Biochemist: The target is an HTH arsR-type domain-containing protein: MVNETDINTDMNQSTKQVAMLAILKALAHPMRLKIIVDLINDEEGAERHCTSFGLTVAKATRSHHFKLLKDVGLISHIDKGNHSLAKLRREELEEEFPGLIRLLKNA

The starting antibody Fv, numbered sequentially along each chain, is: VH: EVQLVQSGAEVKKPGASVKVSCKASGYTNEYQAIHWVRQAPGQGLEWIGGIVPGLDFIKYRQKFQGRVTMTADTSTSTVYMELSSLRSEDTAVYYCARPTGEGFRERFSLIFAVWGQGTLVTVSS VL: DVQVTQSPSSLSASVGDRVTITCRSSQSLLGSDGKNDLSWYLHKPGKAPQLLIYEASNRASGVPDRFSGSGSGTDFTLTISSLQPEDFATYYCMQALYDPFTFGQGTKVEIK

Backbone model:
Amino acid sequence: MVNETDINTDMNQSTKQVAMLAILKALAHPMRLKIIVDLINDEEGAERHCTSFGLTVAKATRSHHFKLLKDVGLISHIDKGNHSLAKLRREELEEEFPGLIRLLKNA
Amino acid sequence: EVQLVQSGAEVKKPGASVKVSCKASGYTNEYQAIHWVRQAPGQGLEWIGGIVPGLDFIKYRQKFQGRVTMTADTSTSTVYMELSSLRSEDTAVYYCARPTGEGFRERFSLIFAVWGQGTLVTVSS
Amino acid sequence: DVQVTQSPSSLSASVGDRVTITCRSSQSLLGSDGKNDLSWYLHKPGKAPQLLIYEASNRASGVPDRFSGSGSGTDFTLTISSLQPEDFATYYCMQALYDPFTFGQGTKVEIK
């Protein structure tokens, strides 16, 4: 008999699915994808000013994109006094989603 | 600095429905889950379900399936819980709650770090 | 449903006492990530619950260091090293590894 009903729902798996859905939704935009691909192709640990990605949009639109990327856990903000830097959460992403960064590198 | 503010107390008759709101202020993240927990008089805490406002992702405790509906309005940072076919045992204080933190696990964790003030729903003839 | 059972259901104590509350789960709460999905909450009448401990042993932000959590797998303990007047409340453990999330029945800590 197939034991399909004996598996307890693991909420750790449900939480990972929600996180992946949020990440995928955030990446489903050309500018947000560009930001993340640029960060992936930087040296590990790189910190970039939010204006350094060559985005040709208004400041409010740029701030919105970085907020979404931060909210889903793709980047962190590093406060250096009078400016804000973006850093890829590389170690966490590799731990939680092995292979995701490699897949995105060629995007 | 993050607060969850709920709508006011309600008195309902058996068979009616109630809709409770939970508005987030301060820092908001539409990809964090908002959960609903209730406490009936003299009873412990009971999880009802949760919603991720920025996703079409909703989970109800099976006991409430078919009677509960959770919705979100991300433009106002507000979630709603509607409970239908009310019975006297649905009399309770209803709380919304969410996780907090910047870490990946803390952002999507199932800990209830921030709570609304509670909404008393009384179901009586 | 995974059941979490607290002991004792109530206790009486004096300010300054060391208080110990246990929570036993019907299934292991040690997740595949090596972390225990067990949290502790404090609840006073007329107030919202307050998170004290998460992942069995991590103190939440702003929680005094007299509160500590320990245990793994199925057996967990909340300890209050020196009870203060504001600590008289009902304490709940909650498991969040398995659907549905379930709370213990509560432990009421009363002034002697």
């Amino acid at each position: 008999m197939v034991n399909e009903t004996d598996i307890n729902t693991d909420m750790n798996q449900s939480t990972k699915q929600v996180a992946m859905l949020a990440i995928l939704k955030a990446l489903a935009h050309p500018m947000r994808l560009k930001i993340i691909v640029d960060l992936i192709n930087d040296e590990e640990g790189a910190e970039r000013h939010c204006t350094s990605f060559g985005l040709t949009v208004a400041k409010a639109t740029r701030s919105h994109h970085f907020k979404l990327l931060k909210d889903v856990g793709l980047i962190s903000h590093i406060d250096k006094g009078n400016h804000s830097l973006a850093k890829l959460r590389r170690e966490e992403l590799e731990e939680e989603f092995p292979g995701l960064i490699r897949l995105l590198k060629n995007a | 600095e993050v607060q969850l503010v709920q709508s006011g107390a309600e008195v309902k008759k058996p068979g009616a429905s109630v809709k409770v709101s939970c508005k987030a202020s301060g820092y908001t993240n539409e990809y964090q889950a908002i959960h609903w927990v209730r406490q009936a008089p003299g009873q412990g805490l009971e999880w009802i379900g949760g919603i991720v406002p920025g996703l079409d992702f909703i989970k109800y405790r099976q006991k409430f399936q078919g009677r509960v509906t959770m919705t979100a309005d991300t433009s106002t940072s507000t979630v709603y819980m509607e409970l239908s076919s009310l019975r006297s045992e649905d009399t309770a204080v209803y709380y919304c709650a969410r996780p907090t933190g910047e870490g990946f696990r803390e952002r999507f964790s199932l800990i209830f770090a921030v709570w609304g003030q509670g909404t008393l729903v009384t179901v009586s003839s | 449903d995974v059941q979490v059972t607290q002991s004792p259901s109530s206790l009486s104590a004096s300010v300054g006492d060391r208080v110990t509350i246990t929570c036993r789960s019907s299934q292991s709460l040690l997740g595949s990530d090596g972390k225990n999905d067990l949290s502790w909450y404090l609840h006073k009448p007329g107030k919202a619950p307050q998170l004290l401990i998460y992942e069995a042993s991590n103190r939440a932000s702003g929680v005094p260091d007299r509160f500590s959590g320990s245990g793994s797998g199925t057996d967990f303990t909340l300890t209050i090293s020196s009870l203060q007047p504001e600590d008289f409340a009902t304490y709940y453990c909650m498991q969040a590894l398995y659907d549905p999330f379930t709370f213990g029945q509560g432990t009421k800590v009363e002034i002697k």

Structural biologist: All structures and outcomes here come from prediction rather than measurement.

Biochemist: The first step is L:L97Y, in the light chain's CDR-L3. L:Leu97 makes a backbone-to-backbone hydrogen bond with target Met11. Would you expect this mutation to destabilise the complex?

Structural biologist: Yes, the complex is likely destabilised. No reliable pose emerges, so I can only suggest that a ring this large crowds the backbone pairing. The starting design remains the incumbent.

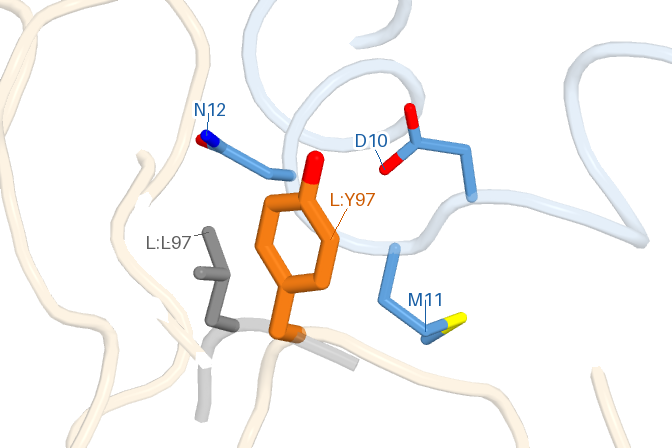
L:L97Y near target Asp10, Met11 and Asn12, with the old side chain gray, the new one orange and target residues blue. In every panel, a dashed line is a polar contact in that particular model; only those that persist from model to model count as bonds in the text.

Biochemist: In the heavy chain's CDR-H1, H:Tyr27 hydrogen-bonds to target Asp71. Is binding lost with H:Y27W?

Structural biologist: Yes, predicted binding declines. The variant's placement is uncertain, but tryptophan lacks the hydroxyl that probably serves that carboxylate.

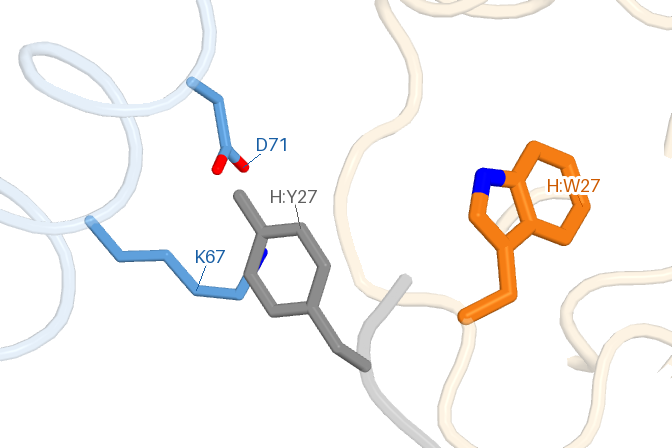
H:Y27W laid onto the earlier pose, beside target Lys67 and Asp71.

Biochemist: H:Glu102 in CDR-H3 has a backbone hydrogen bond to target Arg89. Say whether H:E102Y raises binding.

Structural biologist: It doesn't; predicted binding is flat. Tyrosine only grazes Arg89, while H:Val52 and H:Leu55 gain contact with target Val18, perhaps compensating. The incumbent stays.

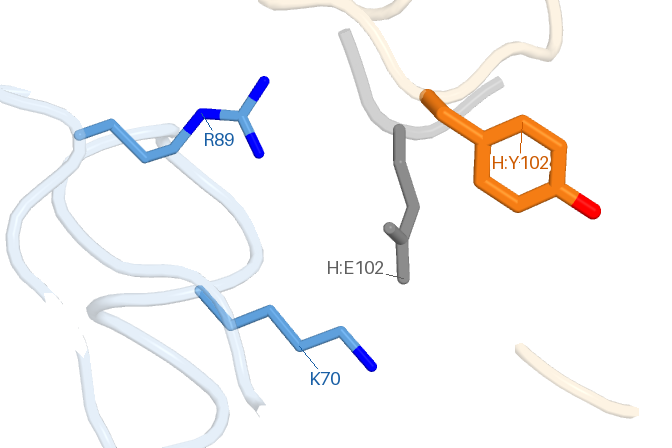
H:E102Y beside target Lys70 and Arg89.

Biochemist: L:Ser32 in CDR-L1 just brushes target Asp10 and Asn12. Is L:S32T an upgrade?

Structural biologist: No, more of a predicted sidegrade, so it isn't kept. Threonine skims Asn12, and this position seems too peripheral for a methyl group to matter. Elsewhere, H:Val52 and H:Leu55 meet target Val18 and H:Phe104 meets target Gly73, without evident benefit.

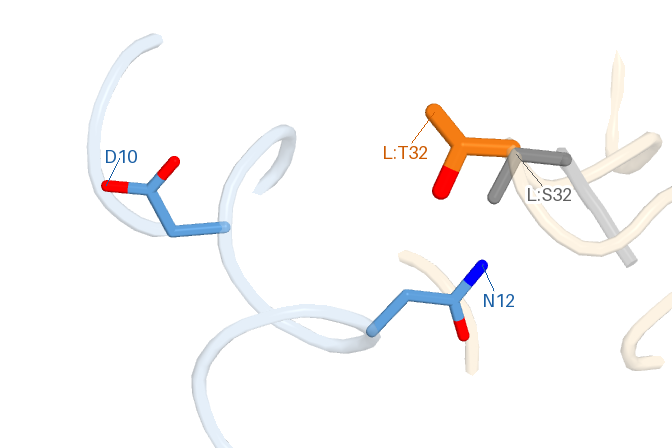
L:S32T beside target Asp10 and Asn12.

Biochemist: H:Leu55 in CDR-H2 rests against target Leu21 and Ala22. In what direction, if any, would H:L55Y move binding?

Structural biologist: Sharply downward, by prediction. There is no dependable pose, but leucine probably fits this hydrophobic helix face too snugly for a longer, polar-tipped ring to replace it.

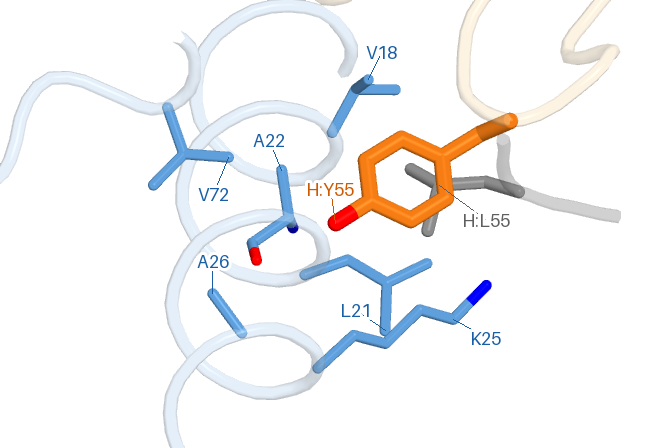
H:L55Y among target Val18, Leu21, Ala22 and Lys25.

Biochemist: H:Lys59, also in CDR-H2, lies against target Met11. My colleague thinks H:K59D binds more poorly than the incumbent. What is your opinion?

Structural biologist: The prediction agrees with your colleague. The new contacts are unresolved; plausibly, lysine's long hydrocarbon stem covers methionine in a way that short, charged aspartate cannot.

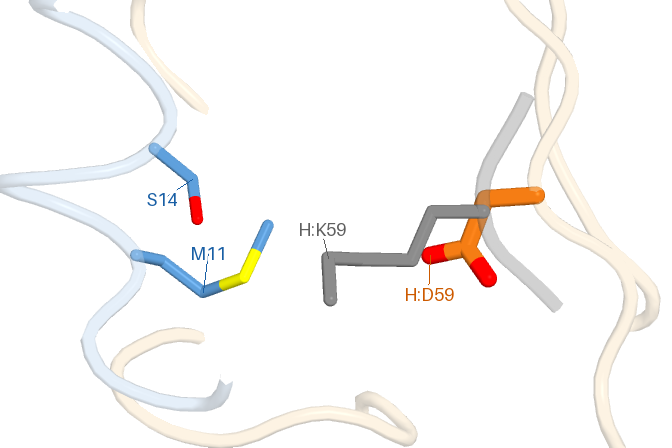
H:K59D beside target Met11 and Ser14.

Biochemist: Back to L:Leu97 and its backbone bond with target Met11. Would you expect L:L97W to destabilise the complex?

Structural biologist: Yes, it likely does. As with tyrosine, no trustworthy pose results, which again suggests that a bulky ring fits poorly here.

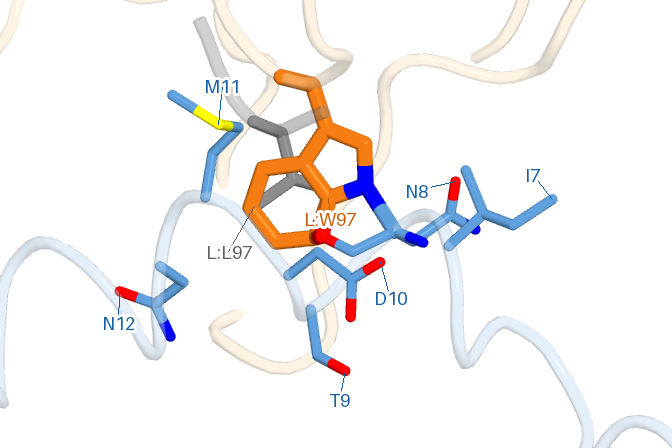
L:L97W along the target stretch from Ile7 to Asn12.

Biochemist: H:Tyr31 in CDR-H1 nestles against target Ala22, Leu68 and Val72. Is binding lost with H:Y31G?

Structural biologist: Yes, predicted binding falls steeply. The geometry is uncertain, but glycine removes the ring bridging these helical residues, presumably leaving a hydrophobic gap and a floppier loop.

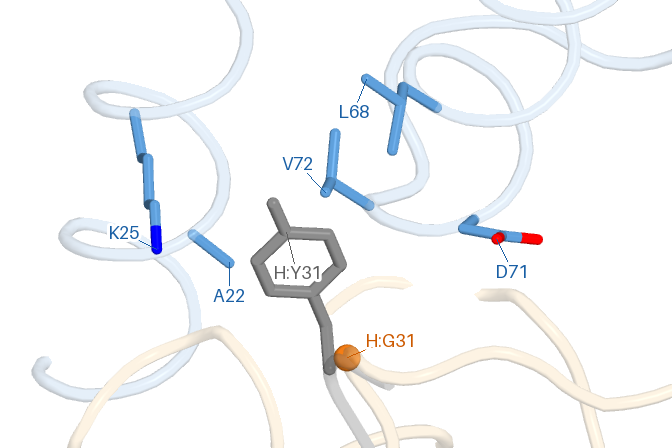
H:Y31G laid onto the earlier pose, near target Ala22, Leu68 and Val72.

Biochemist: H:Phe108 in CDR-H3 contacts target Ala19, Ala22 and Val72. Say whether H:F108W raises binding.

Structural biologist: It does in the prediction, and this becomes the incumbent. Tryptophan keeps those contacts and adds target Val18. Its broader ring probably covers more hydrophobic surface, outweighing a lost salt bridge between H:Arg105 and target Glu96.

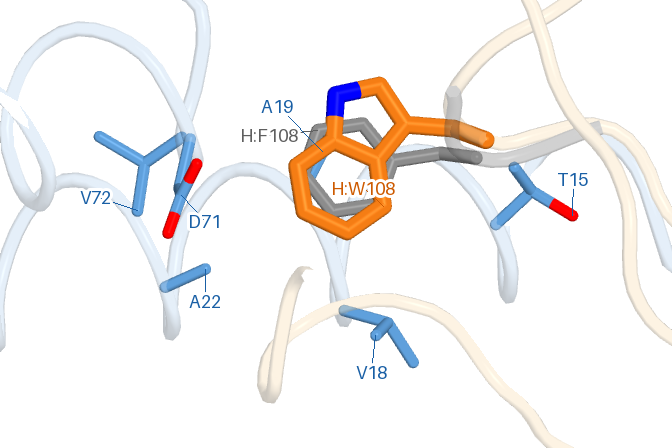
H:F108W among target Val18, Ala19, Ala22 and Val72.

Biochemist: Now H:Arg105 in CDR-H3 only grazes target Asn12, while L:Leu97 touches target Asp10 and keeps its Met11 bond. Is H:R105N + L:L97F an upgrade?

Structural biologist: No, a predicted downgrade. H:Asn105 touches target Thr15 and hydrogen-bonds to Glu96, while L:Phe97 gives up the Met11 bond for target Ile7 and Asn8. The pose shifts: H:Phe104 gains packing but loses its backbone bond to target Glu92, and H:Trp108 leaves target Ala19. Another large ring at L:97 is suspect, though either mutation could be responsible.

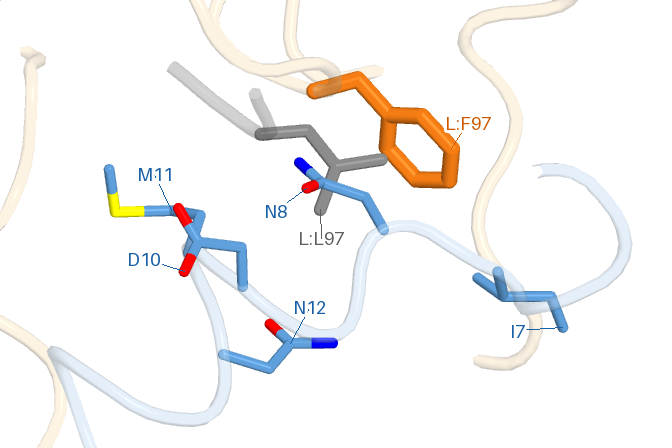
L:L97F near target Ile7, Asn8, Asp10 and Met11.

Biochemist: In the incumbent's CDR-H3, H:Arg107 touches target Gly73 and forms a salt bridge with Glu92, but sits near the target's positive Arg89. Which way, if any, would H:R107K move binding?

Structural biologist: Neither; predicted binding stays put, as does the incumbent. Lysine hydrogen-bonds to the backbone of target Asp71 instead. H:Phe104 packs more widely but loses its bond to target Glu92, and H:Trp108 leaves target Val72, so the changes may cancel.

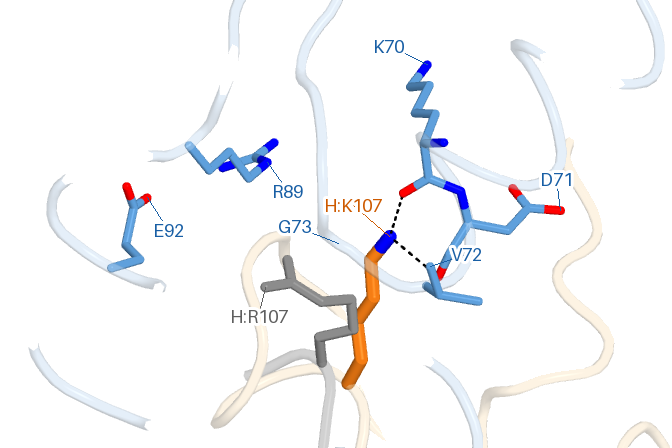
H:R107K near target Asp71, Gly73, Arg89 and Glu92.

Biochemist: H:R107L + L:A96S replaces that same arginine along with L:Ala96 in CDR-L3, which scarcely reaches target Met11. Is it true, as my colleague thinks, that this variant binds more poorly?

Structural biologist: No, it is predicted to bind more strongly, and both mutations carry forward. H:Leu107 settles against target Val18 and Val72, while L:Ser96 makes no lasting contact. H:Phe104 trades its backbone bond to target Glu92 for packing against Gly73 and Leu93. Hydrophobic contact in place of a charge near Arg89 may help, but neither mutation is tested alone.

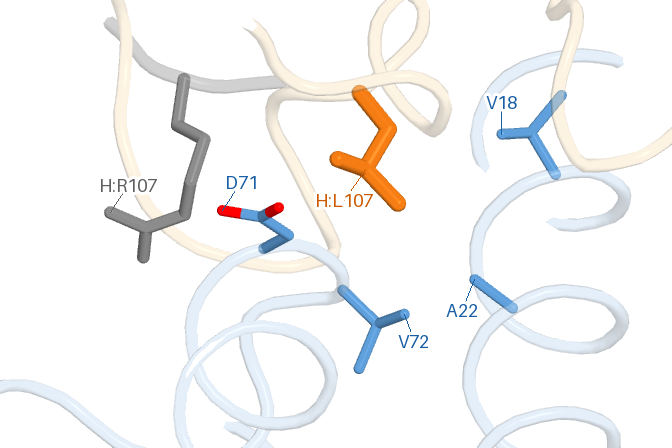
H:R107L with the old binder laid onto the new pose, near target Val18, Ala22, Asp71 and Val72.

Biochemist: L:Phe101 in CDR-L3 has no consistent target contact by this step. Would you expect L:F101A to destabilise the complex?

Structural biologist: No, the complex is likely stabilised, giving a new incumbent. Alanine only brushes target Met11, but framework residue H:Trp47 and CDR-L3's L:Asp99 now close against that methionine. Removing the ring may let it seat between the chains.

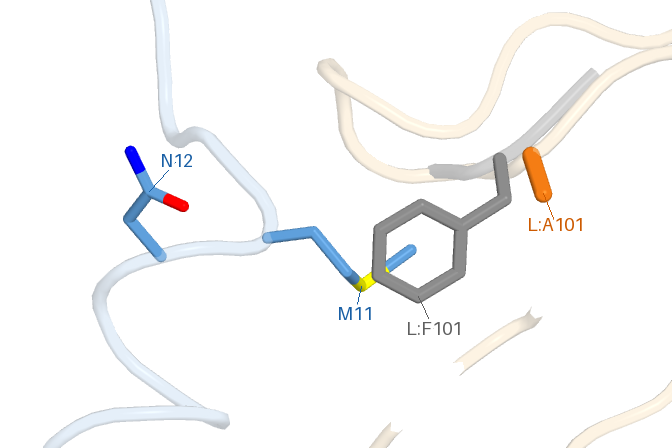
L:F101A beside target Met11 and Asn12.

Biochemist: H:Gly54 in CDR-H2 has a backbone hydrogen bond to target Lys25, and L:Leu97 still pairs with target Met11. Is binding lost with H:G54E + L:L97H?

Structural biologist: No, it's predicted to be preserved, and the incumbent stands. Both backbone bonds survive, so the smaller histidine ring seems tolerable. H:Glu54 adds a salt bridge to Lys25 while H:Tyr31 loses contact with that lysine, possibly an even trade.

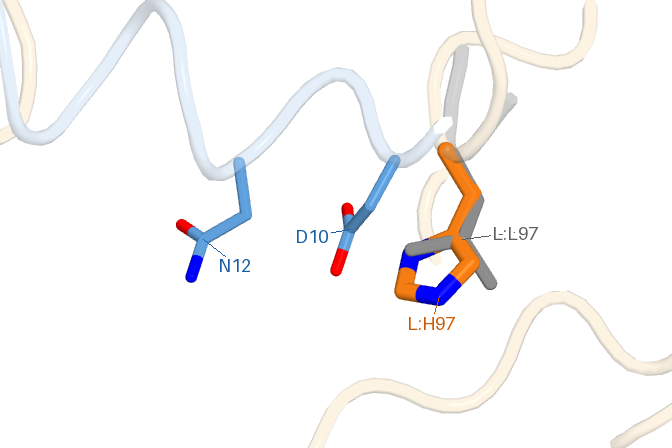
L:L97H beside target Asp10 and Asn12.

Biochemist: H:Phe104 in CDR-H3 sits among target Ala19, Ile23, Gly73, Glu92, Leu93, Glu96 and Phe97, and H:Leu110 in the same loop touches target Met11. Say whether H:F104R + H:L110W raises binding.

Structural biologist: It doesn't; it lowers predicted binding. H:Arg104 keeps some packing, hydrogen-bonds to the Gly73 backbone and forms a salt bridge with Glu96, but loses Glu92 and Phe97. H:Trp110 bonds to target Asn12 instead of covering Met11, which also loses H:Trp47, though it gains H:Arg105. Burying a charge or disturbing the methionine's niche could each explain the decline.

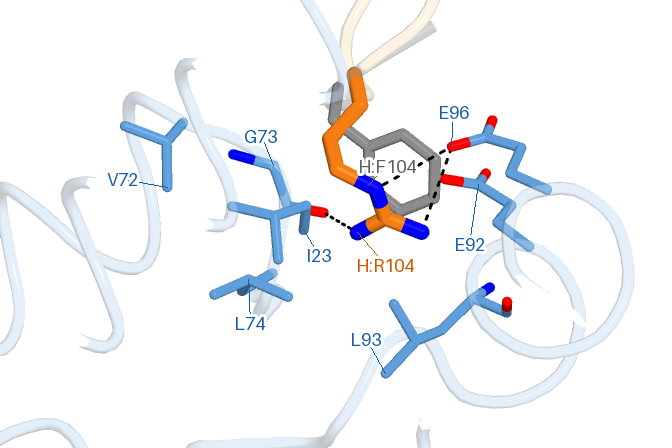
H:F104R among target Ile23, Gly73, Leu93 and Glu96.

Biochemist: H:Ala113 in CDR-H3 has no persistent contact with the target. Is H:A113S an upgrade?

Structural biologist: No, a sidegrade by prediction, and it isn't kept. Serine makes no stable contact either, probably lying too far away to matter.

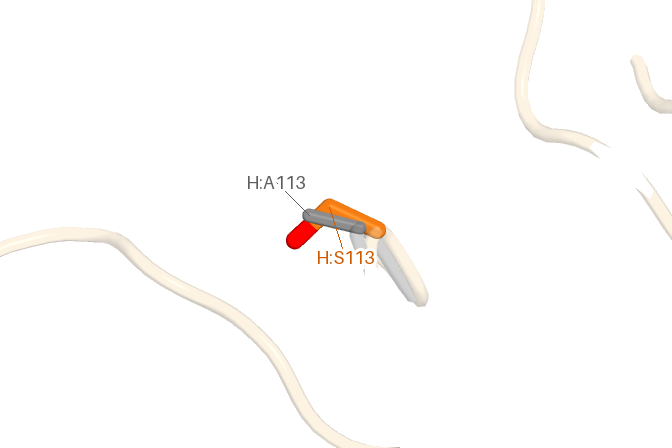
H:A113S, with no target residue close enough to be drawn.

Biochemist: Which design is best overall?

Structural biologist: The one carrying H:R107L + H:F108W + L:A96S + L:F101A, which has a confidently modelled interface and far better predicted binding than the start: VH: EVQLVQSGAEVKKPGASVKVSCKASGYTNEYQAIHWVRQAPGQGLEWIGGIVPGLDFIKYRQKFQGRVTMTADTSTSTVYMELSSLRSEDTAVYYCARPTGEGFRELWSLIFAVWGQGTLVTVSS VL: DVQVTQSPSSLSASVGDRVTITCRSSQSLLGSDGKNDLSWYLHKPGKAPQLLIYEASNRASGVPDRFSGSGSGTDFTLTISSLQPEDFATYYCMQSLYDPATFGQGTKVEIK

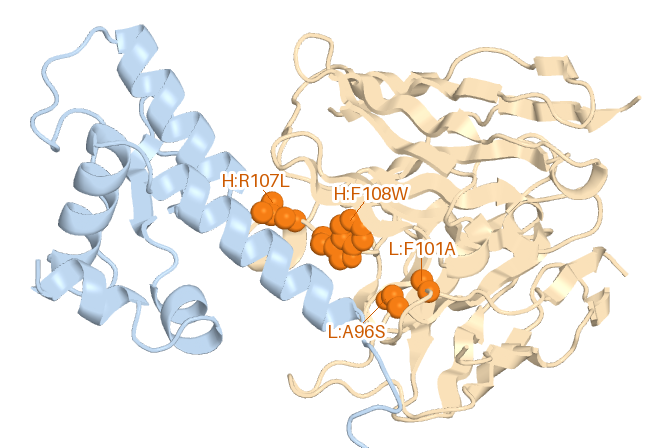
The final complex, with the target pale blue, the binder pale orange and side chains that differ from the start as orange spheres.

Biochemist: So what does this target want from a binder?

Structural biologist: The predictions favor well-fitted hydrophobic cover for the target's helices around Val18, Ala22 and Val72: tyrosine at H:31, leucine at H:55 and probably H:107, and tryptophan at H:108, which ends up against target Ser14, Thr15 and Val18. Phenylalanine at H:104 appears to suit the patch around target Ile23, Leu93 and Phe97.

Target Met11 seems best served by a small residue at L:101, with H:Trp47, H:Lys59 and H:Leu110 around it and the L:97 backbone bond intact. Target Asp71 favors keeping its hydrogen bond from H:Tyr27.

The predictions disfavor large aromatics at L:97, tyrosine at H:55, glycine at H:31, aspartate at H:59 and tryptophan at H:27, as well as arginine at H:104 paired with tryptophan at H:110.